# Tuning a nanobody against a LytTR family protein

The target is a LytTR family DNA-binding domain-containing protein from unclassified Nesterenkonia.

Target sequence: MQKDGRTMLVDGDSIVYASAARGYSSLKLGDERVLVSFSLNELERRLQGHFFRVHRSYLVNLRYVRELVPDFRGALVLVMNDRQRSRVEVSRRHARELRRRLGV

Starting nanobody, numbered sequentially like the target: QVQLQESGGGLVQPGGSLRLSCAASGRDDLYNYMGWFRQAPGKGREFVASIHEPSGDTDYTDSVKGRFTISRDNAKNTMYLQMNNLKPEDTATYYCARPGFLRISGGGVRYAHWGQGTQVTVSS

Predicted structure:
Amino acid sequence: MQKDGRTMLVDGDSIVYASAARGYSSLKLGDERVLVSFSLNELERRLQGHFFRVHRSYLVNLRYVRELVPDFRGALVLVMNDRQRSRVEVSRRHARELRRRLGV
Amino acid sequence: QVQLQESGGGLVQPGGSLRLSCAASGRDDLYNYMGWFRQAPGKGREFVASIHEPSGDTDYTDSVKGRFTISRDNAKNTMYLQMNNLKPEDTATYYCARPGFLRISGGGVRYAHWGQGTQVTVSS
């Protein structure tokens, strides 16, 4: 993967989640963010393990989910196990499958 | 399946130390945390400390930060809680757990295997 005019190698197990960014994806790597030139669709196909598409804009590593909570409107939110306790919204469309995958 | 055995509880004077151990057997890919919870008489079970297995990151409830240290020995599949400078308010039954998540809406910790508990009493 490439960022800032250089090629970077990224360990999939270090990715907390990915979010869509205009023409790129933003990877949360521990406490840092890295832009990569793959779409979320491409990342979903290439990444292995416990990654799950929870929103058109978010691909989540389920091994980094810390909490499953509602927001003020009742929509499902994932709180991630990073220093920032990143909050990732789960779309209504994806929430049922996610709960089934997690056994909740 | 997953079985958890706690040990190391006891009676100790204020300011003293104890080390709790939790031996685990079995495996489940959806249980990404190891943790300690405690329950004092007349109170609910509260989070004490955890390890996030994929990252190794640790977390503590505020009242034990700086006094308790959670650690693990992967070769022995054993988790430890070193408790220093113990206070009477630390008196509780301590439970070892393998939760999938640390908090789920609706209260309590679900998706956890629990040990039977070990009593820690801090008294003069």
């Amino acid at each position: 993967m490439q960022k800032d005019g250089r090629t970077m190698l990224v360990d999939g197990d270090s990715i907390v989640y990915a979010s869509a960014a205009r023409g790129y994806s933003s990877l949360k790597l521990g406490d840092e963010r890295v832009l990569v030139s793959f779409s979320l669709n491409e990342l979903e196909r290439r990444l292995q393990g416990h990654f799950f598409r929870v929103h058109r804009s978010y691909l989540v590593n389920l091994r980094y989910v810390r909490e499953l909570v509602p927001d003020f409107r009742g929509a499902l939110v994932l709180v991630m196990n990073d220093r920032q306790r990143s909050r990732v919204e789960v779309s209504r469309r994806h929430a049922r499958e996610l709960r089934r995958r997690l056994g909740v | 399946q997953v079985q958890l055995q706690e040990s190391g509880g006891g009676l100790v004077q204020p300011g003293g130390s104890l080390r709790l151990s939790c031996a685990a057997s079995g495996r489940d890919d959806l249980y990404n945390y190891m943790g300690w919870f405690r329950q004092a008489p007349g109170k609910g079970r509260e989070f004490v400390a955890s390890i996030h297995e994929p990252s190794g990151d640790t977390d503590y409830t505020d009242s034990v930060k700086g006094r308790f240290t959670i650690s693990r020995d992967n070769a022995k599949n054993t988790m430890y809680l070193q408790m220093n400078n113990l206070k009477p308010e630390d008196t509780a039954t301590y439970y070892c757990a393998r939760p999938g998540f640390l908090r789920i809406s609706g209260g309590g910790v679900r998706y956890a295997h629990w040990g039977q508990g070990t009593q820690v009493t801090v008294s003069s």

All structures and binding effects described here are computed predictions, not measurements.

## Design 1

Does D57S/G100R/S105Y damage binding relative to the starting nanobody, our first template?

Result: It doesn't; predicted binding improves, and this becomes the template.

In CDR2, S57 hydrogen-bonds to target N81, which the aspartate only grazed, though binder Y33 loses its own bond to N81. In CDR3, R100 reaches the backbone of target L102, where glycine offered almost no contact. Y105 keeps serine's backbone bond to target L68 and adds ring packing against P70. The three swaps share the credit.

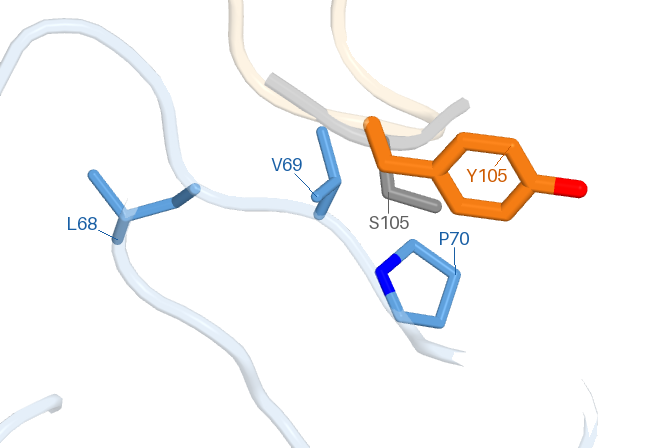
S105Y beside target L68, V69 and P70, with the old side chain gray, the new one orange and target residues blue. Dashes in these pictures mark polar contacts in a single prediction; the discussion ignores those that don't recur across predictions.

## Design 2

How does Y33H/E53D/R100G/L102V fare against the template?

Result: It is predicted to fare far worse.

No reliable pose emerges. In the template, binder Y33 in CDR1 bonds to target V65's backbone and rests on N81, while binder L102 in CDR3 pairs backbones with target R66. Both get smaller side chains, and glycine removes the arginine that reached target L102. Binder E53 had no lasting contact. No single swap can be blamed.

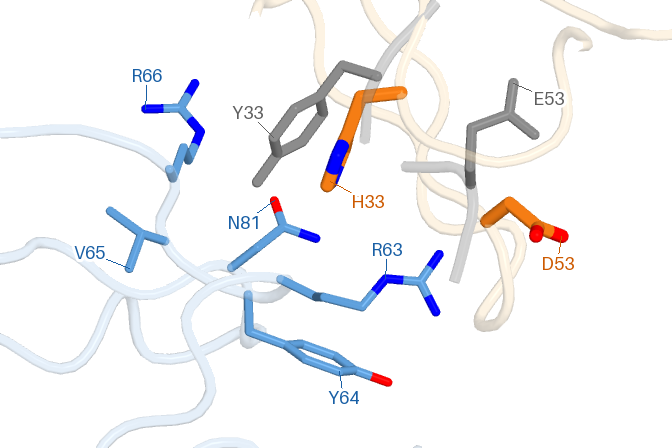
Y33H and E53D overlaid on the template's pose, near target R63–R66 and N81.

## Design 3

Does Y33Q/L102Q/R103K/Y111L hurt or help binding?

Result: It hurts badly, by prediction.

The nanobody cannot be placed with confidence. Lysine keeps the charge binder R103 used to pair with target E67, but glutamines replace the packing side chains at binder 33 and 102, and leucine replaces the ring lying on target V104. Lost packing is a plausible cause.

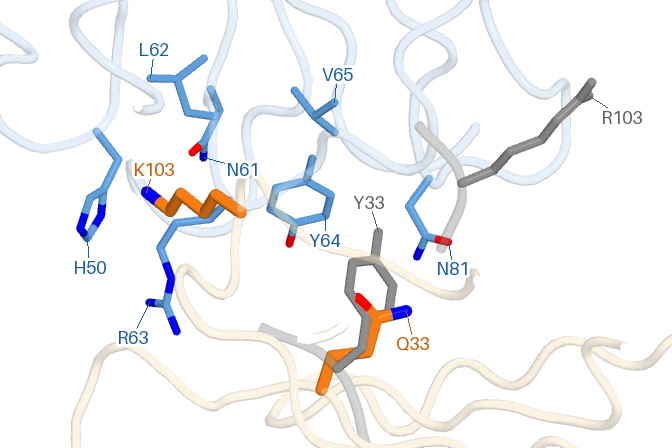
R103K and Y33Q superimposed on the template's pose, with target H50, N61–V65 and N81.

## Design 4

Claim: F101V makes a better binder than the template. Agree or disagree?

Result: Agree, it is predicted to bind better, and becomes the template.

The CDR3 phenylalanine touched target V65, L68 and L102; valine keeps only L68. Meanwhile, binder R100 moves its hydrogen bond from target L102 to G103's backbone and settles against G103 and V104. A smaller hydrophobic residue may let the loop sit more comfortably.

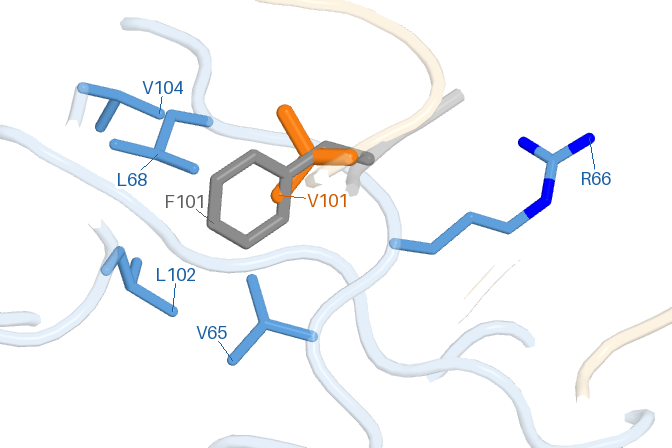
F101V among target V65, L68, L102 and V104.

## Design 5

Is L30F/N32K/Y33E/L102N worth making?

Result: Probably not; binding is predicted to fall sharply.

No convincing complex forms. Binder N32 had hydrogen-bonded to target R63, and lysine could bring like charges together there. Binder Y33 and L102 give up their packing side chains for polar ones, while L30 had only marginal contact. These effects cannot be separated.

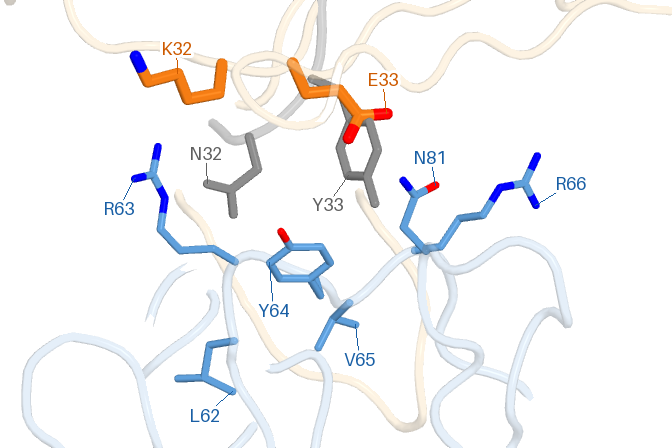
Y33E and N32K overlaid on the template's pose, near target L62–R66 and N81.

## Design 6

What is the impact of Y33R/S57T/Y111L on binding?

Result: Strongly negative, the prediction says.

Binder R33 keeps the bond to target V65's backbone and adds one to N81, and T57 bonds to N81 as serine did. But tyrosine's packing on both residues disappears, binder L111 fails to hold target V104, and binder R100 leaves G103 and V104. Hydrogen bonds, and new contact between binder L30 and target H50, apparently cannot compensate.

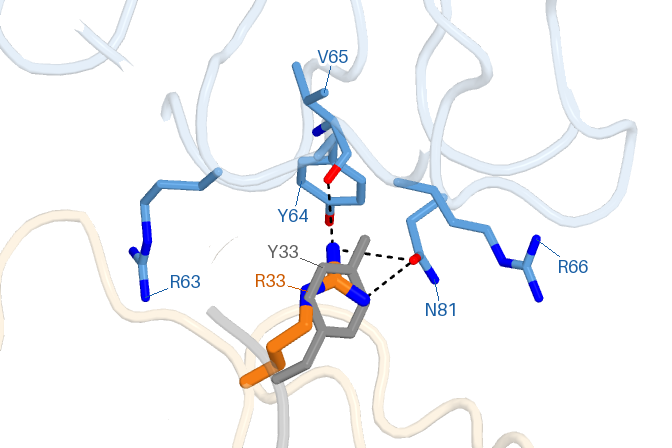
Y33R beside target V65, R66 and N81.

## Design 7

Does P54I/V101F/L102I damage binding?

Result: It does; predicted binding suffers greatly.

There is no dependable pose. The CDR2 proline lay against target R63 and Y64, and V101F undoes an earlier gain at target L68. Isoleucine at binder 102 branches close to the backbone, which might disturb the fit against target R66, but that swap is not tested alone.

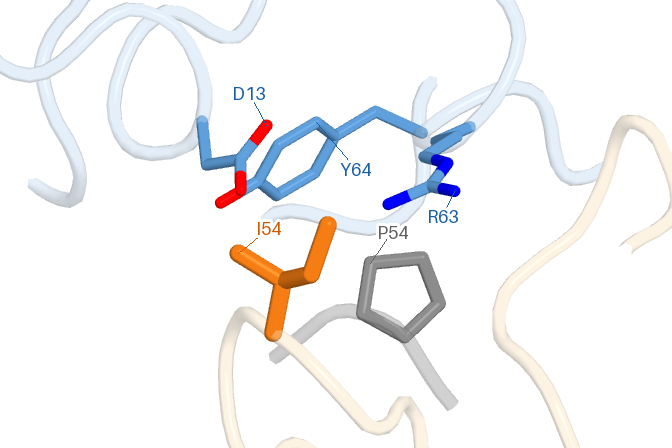
P54I beside target D13, R63 and Y64.

## Design 8

How does N32D/H52Y/D59I/R103L compare with the template?

Result: It fares much worse in the prediction.

The pose becomes uncertain. Binder N32 and H52 had bonded to target R63, with H52 also holding Y64 and N81; tyrosine may be too large there. Isoleucine cannot make binder D59's salt bridges to target R66 and R85, and leucine removes the positive charge beside target E67. Any of these could matter.

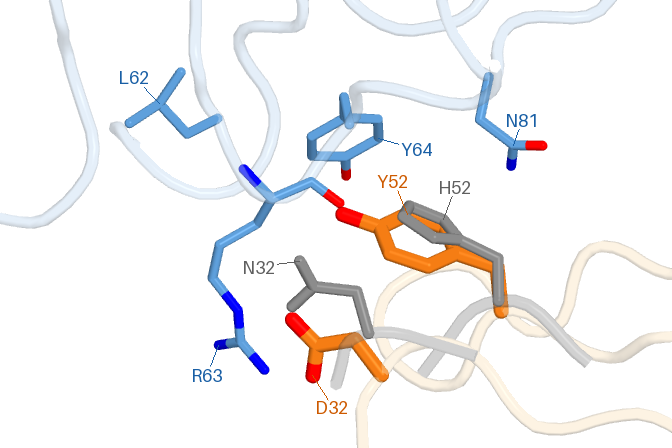
H52Y and N32D placed on the template's pose, near target R63, Y64 and N81.

## Design 9

Does P99L help or hurt?

Result: It is predicted to hurt severely.

No trustworthy pose remains, yet this CDR3 proline had no steady hold on the target, so contacts do not explain the loss. It may support the loop's shape in this template.

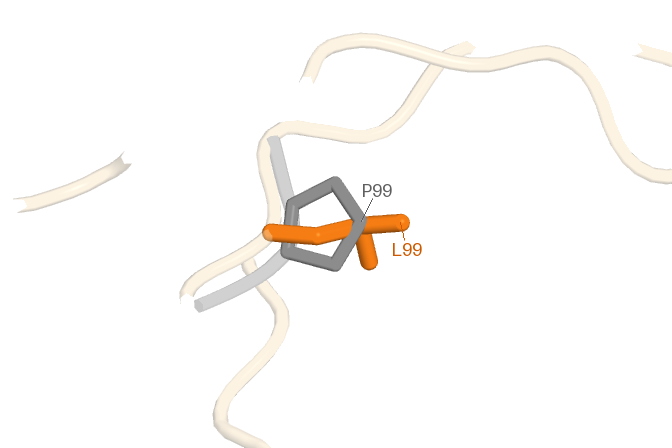
P99L overlaid on the template's pose, with no target residue close enough to draw.

## Design 10

Claim: S57F outperforms the template. Agree or disagree?

Result: Disagree; its predicted binding is far weaker.

The binder's serine hydrogen-bonded to target N81. Phenylalanine cannot, and its bulk probably suits this polar spot poorly. The model finds no clear placement.

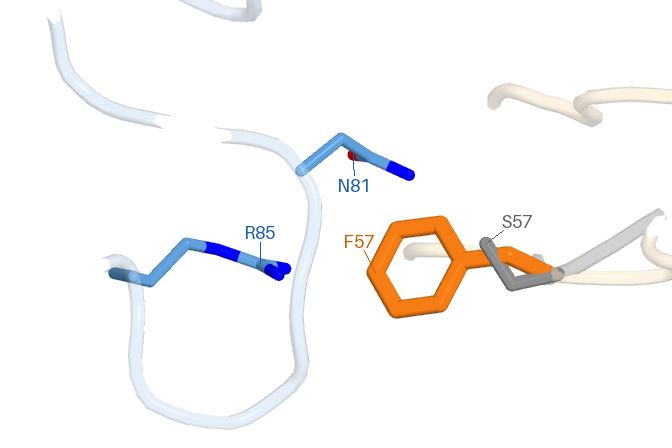
S57F superimposed on the template's pose, near target N81 and R85.

## Design 11

Would S55Y/R100I/Y105S be worth it?

Result: Probably not; a steep drop in binding is predicted.

Again the pose is unresolved. Binder S55 sat against target Y64, where a ring may crowd. Isoleucine cannot make binder R100's side-chain bond to target G103, and serine gives up the ring covering target V69 and P70. The blame cannot be apportioned.

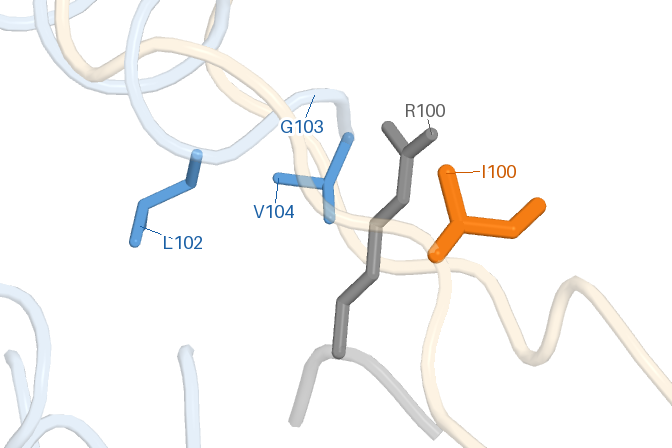
R100I laid onto the template's pose, beside target L102, G103 and V104.

## Design 12

How would you describe the effect of D59V?

Result: Very negative, going by the prediction.

The CDR2 aspartate bridged target R66 and R85; valine only brushes R66. Binder N32 and R100 also trade their hydrogen bonds to target R63 and G103 for backbone bonds to L62 and R101. The two arginines seem to need a negative partner.

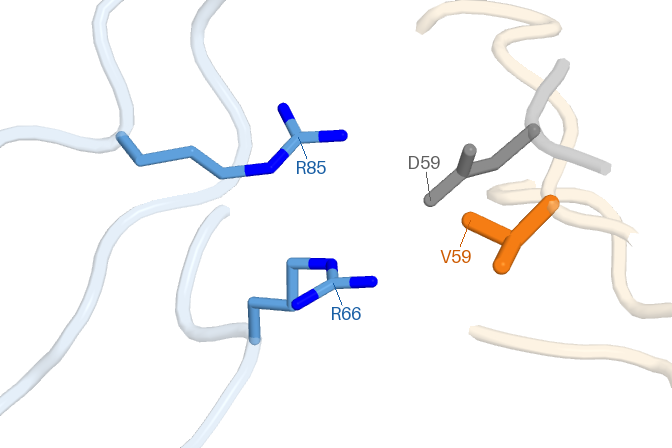
D59V facing target R66 and R85.

## Design 13

Does D59W weaken binding?

Result: It does; predicted binding falls a long way.

Tryptophan could in principle stack on target R66 or R85, but no credible pose appears. Small and large uncharged replacements both lose, pointing to the salt bridges as what counts.

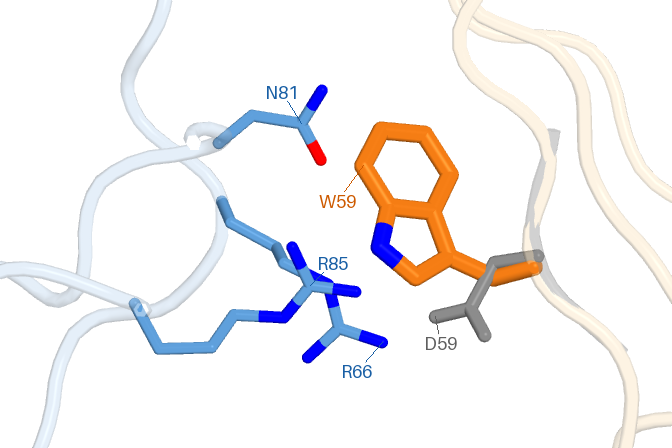
D59W overlaid on the template's pose, near target R66, N81 and R85.

## Design 14

How does the binder fare with L102Y?

Result: Far worse, as modelled.

The binder's leucine packed against target R66 while their backbones paired. Tyrosine has the same backbone groups, yet yields no settled pose, suggesting that side-chain shape matters here.

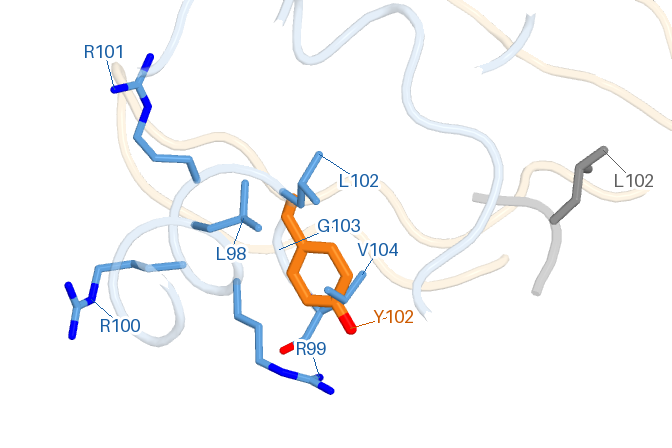
Binder L102Y placed on the template's pose, with target L98–V104.

## Design 15

Does D29Q/P54L/P99L/V109G hurt or help?

Result: It helps predicted binding, and becomes the template.

Binder L54 keeps proline's packing on target R63 and Y64 and extends to D13. Binder Q29, L99 and G109 make no lasting contacts. Binder L30 gains target H50, and N32 exchanges its bond to target R63's side chain for backbone bonds to L62 and V65. Binder Y33 and R100 lose their bonds to target V65 and G103.

Leucine's reach may contribute, but no swap is isolated. P99L was very costly alone, so its effect evidently depends on the accompanying swaps.

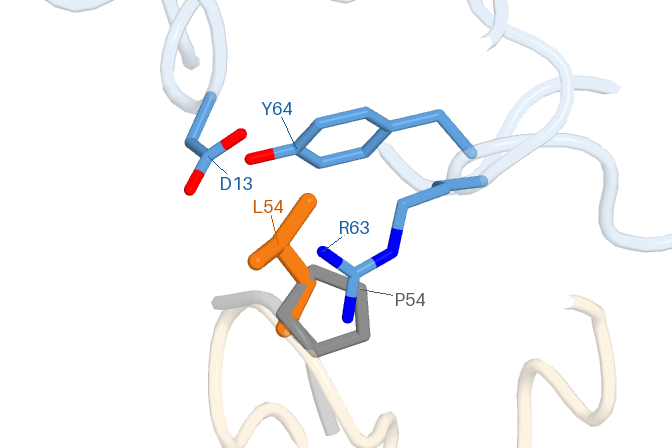
P54L against target D13, R63 and Y64.

## Design 16

Claim: L30Q/Y33R/V101S/I104F beats the template. Agree or disagree?

Result: Disagree; it is predicted to bind far less well.

The nanobody shifts. Binder Q30 loses leucine's packing on target H50 and L62, and S101 lets go of target V65 and L68. Binder R33 still bonds to target N81 but brings positive charge near R66 and R85. Binder F104 extends from target V104 to L68 and R99, and hydrogen bonds rearrange, apparently without offsetting the repulsion and lost packing.

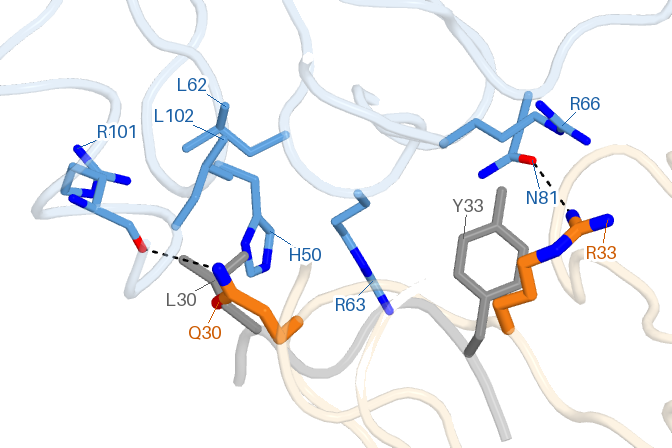
L30Q and Y33R near target H50, L62, R66 and N81.

## What the target wants

Design 15 is the best overall, with a confidently modelled interface and far better predicted binding than the start. It carries D29Q/P54L/D57S/P99L/G100R/F101V/S105Y/V109G.

Final sequence: QVQLQESGGGLVQPGGSLRLSCAASGRDQLYNYMGWFRQAPGKGREFVASIHELSGSTDYTDSVKGRFTISRDNAKNTMYLQMNNLKPEDTATYYCARLRVLRIYGGGGRYAHWGQGTQVTVSS

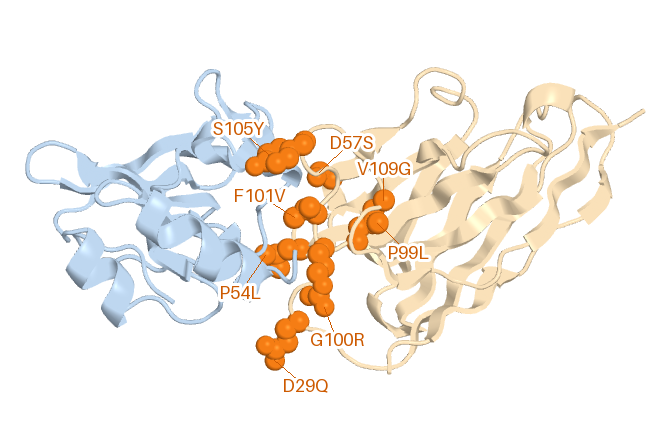
The final complex, with the target pale blue, the binder pale orange and side chains that differ from the start as orange spheres.

The predictions favor a CDR3 that pairs backbones with the target's R66–L68 strand. It uses leucine at binder 102, compact hydrophobic valine at 101, arginine at 103 for target E67, and tyrosine at 105 over V69 and P70. Binder R100, I104 and Y111 cover target V104.

Elsewhere, they favor a negative charge at binder 59 for target R66 and R85, and hydrogen bonds from binder Y33, H52, S55 and S57 around target N81. Binder N32 bonds to the target's L62, R63 and V65 backbone, with leucines at binder 30 and 54 packing nearby.

Single swaps argue against uncharged residues at binder 59, aromatic bulk at 57, 101 or 102, and P99L on its own. Replacing binder Y33 also looks risky, especially with a positive charge near the target's arginines, though that evidence comes only from combined swaps.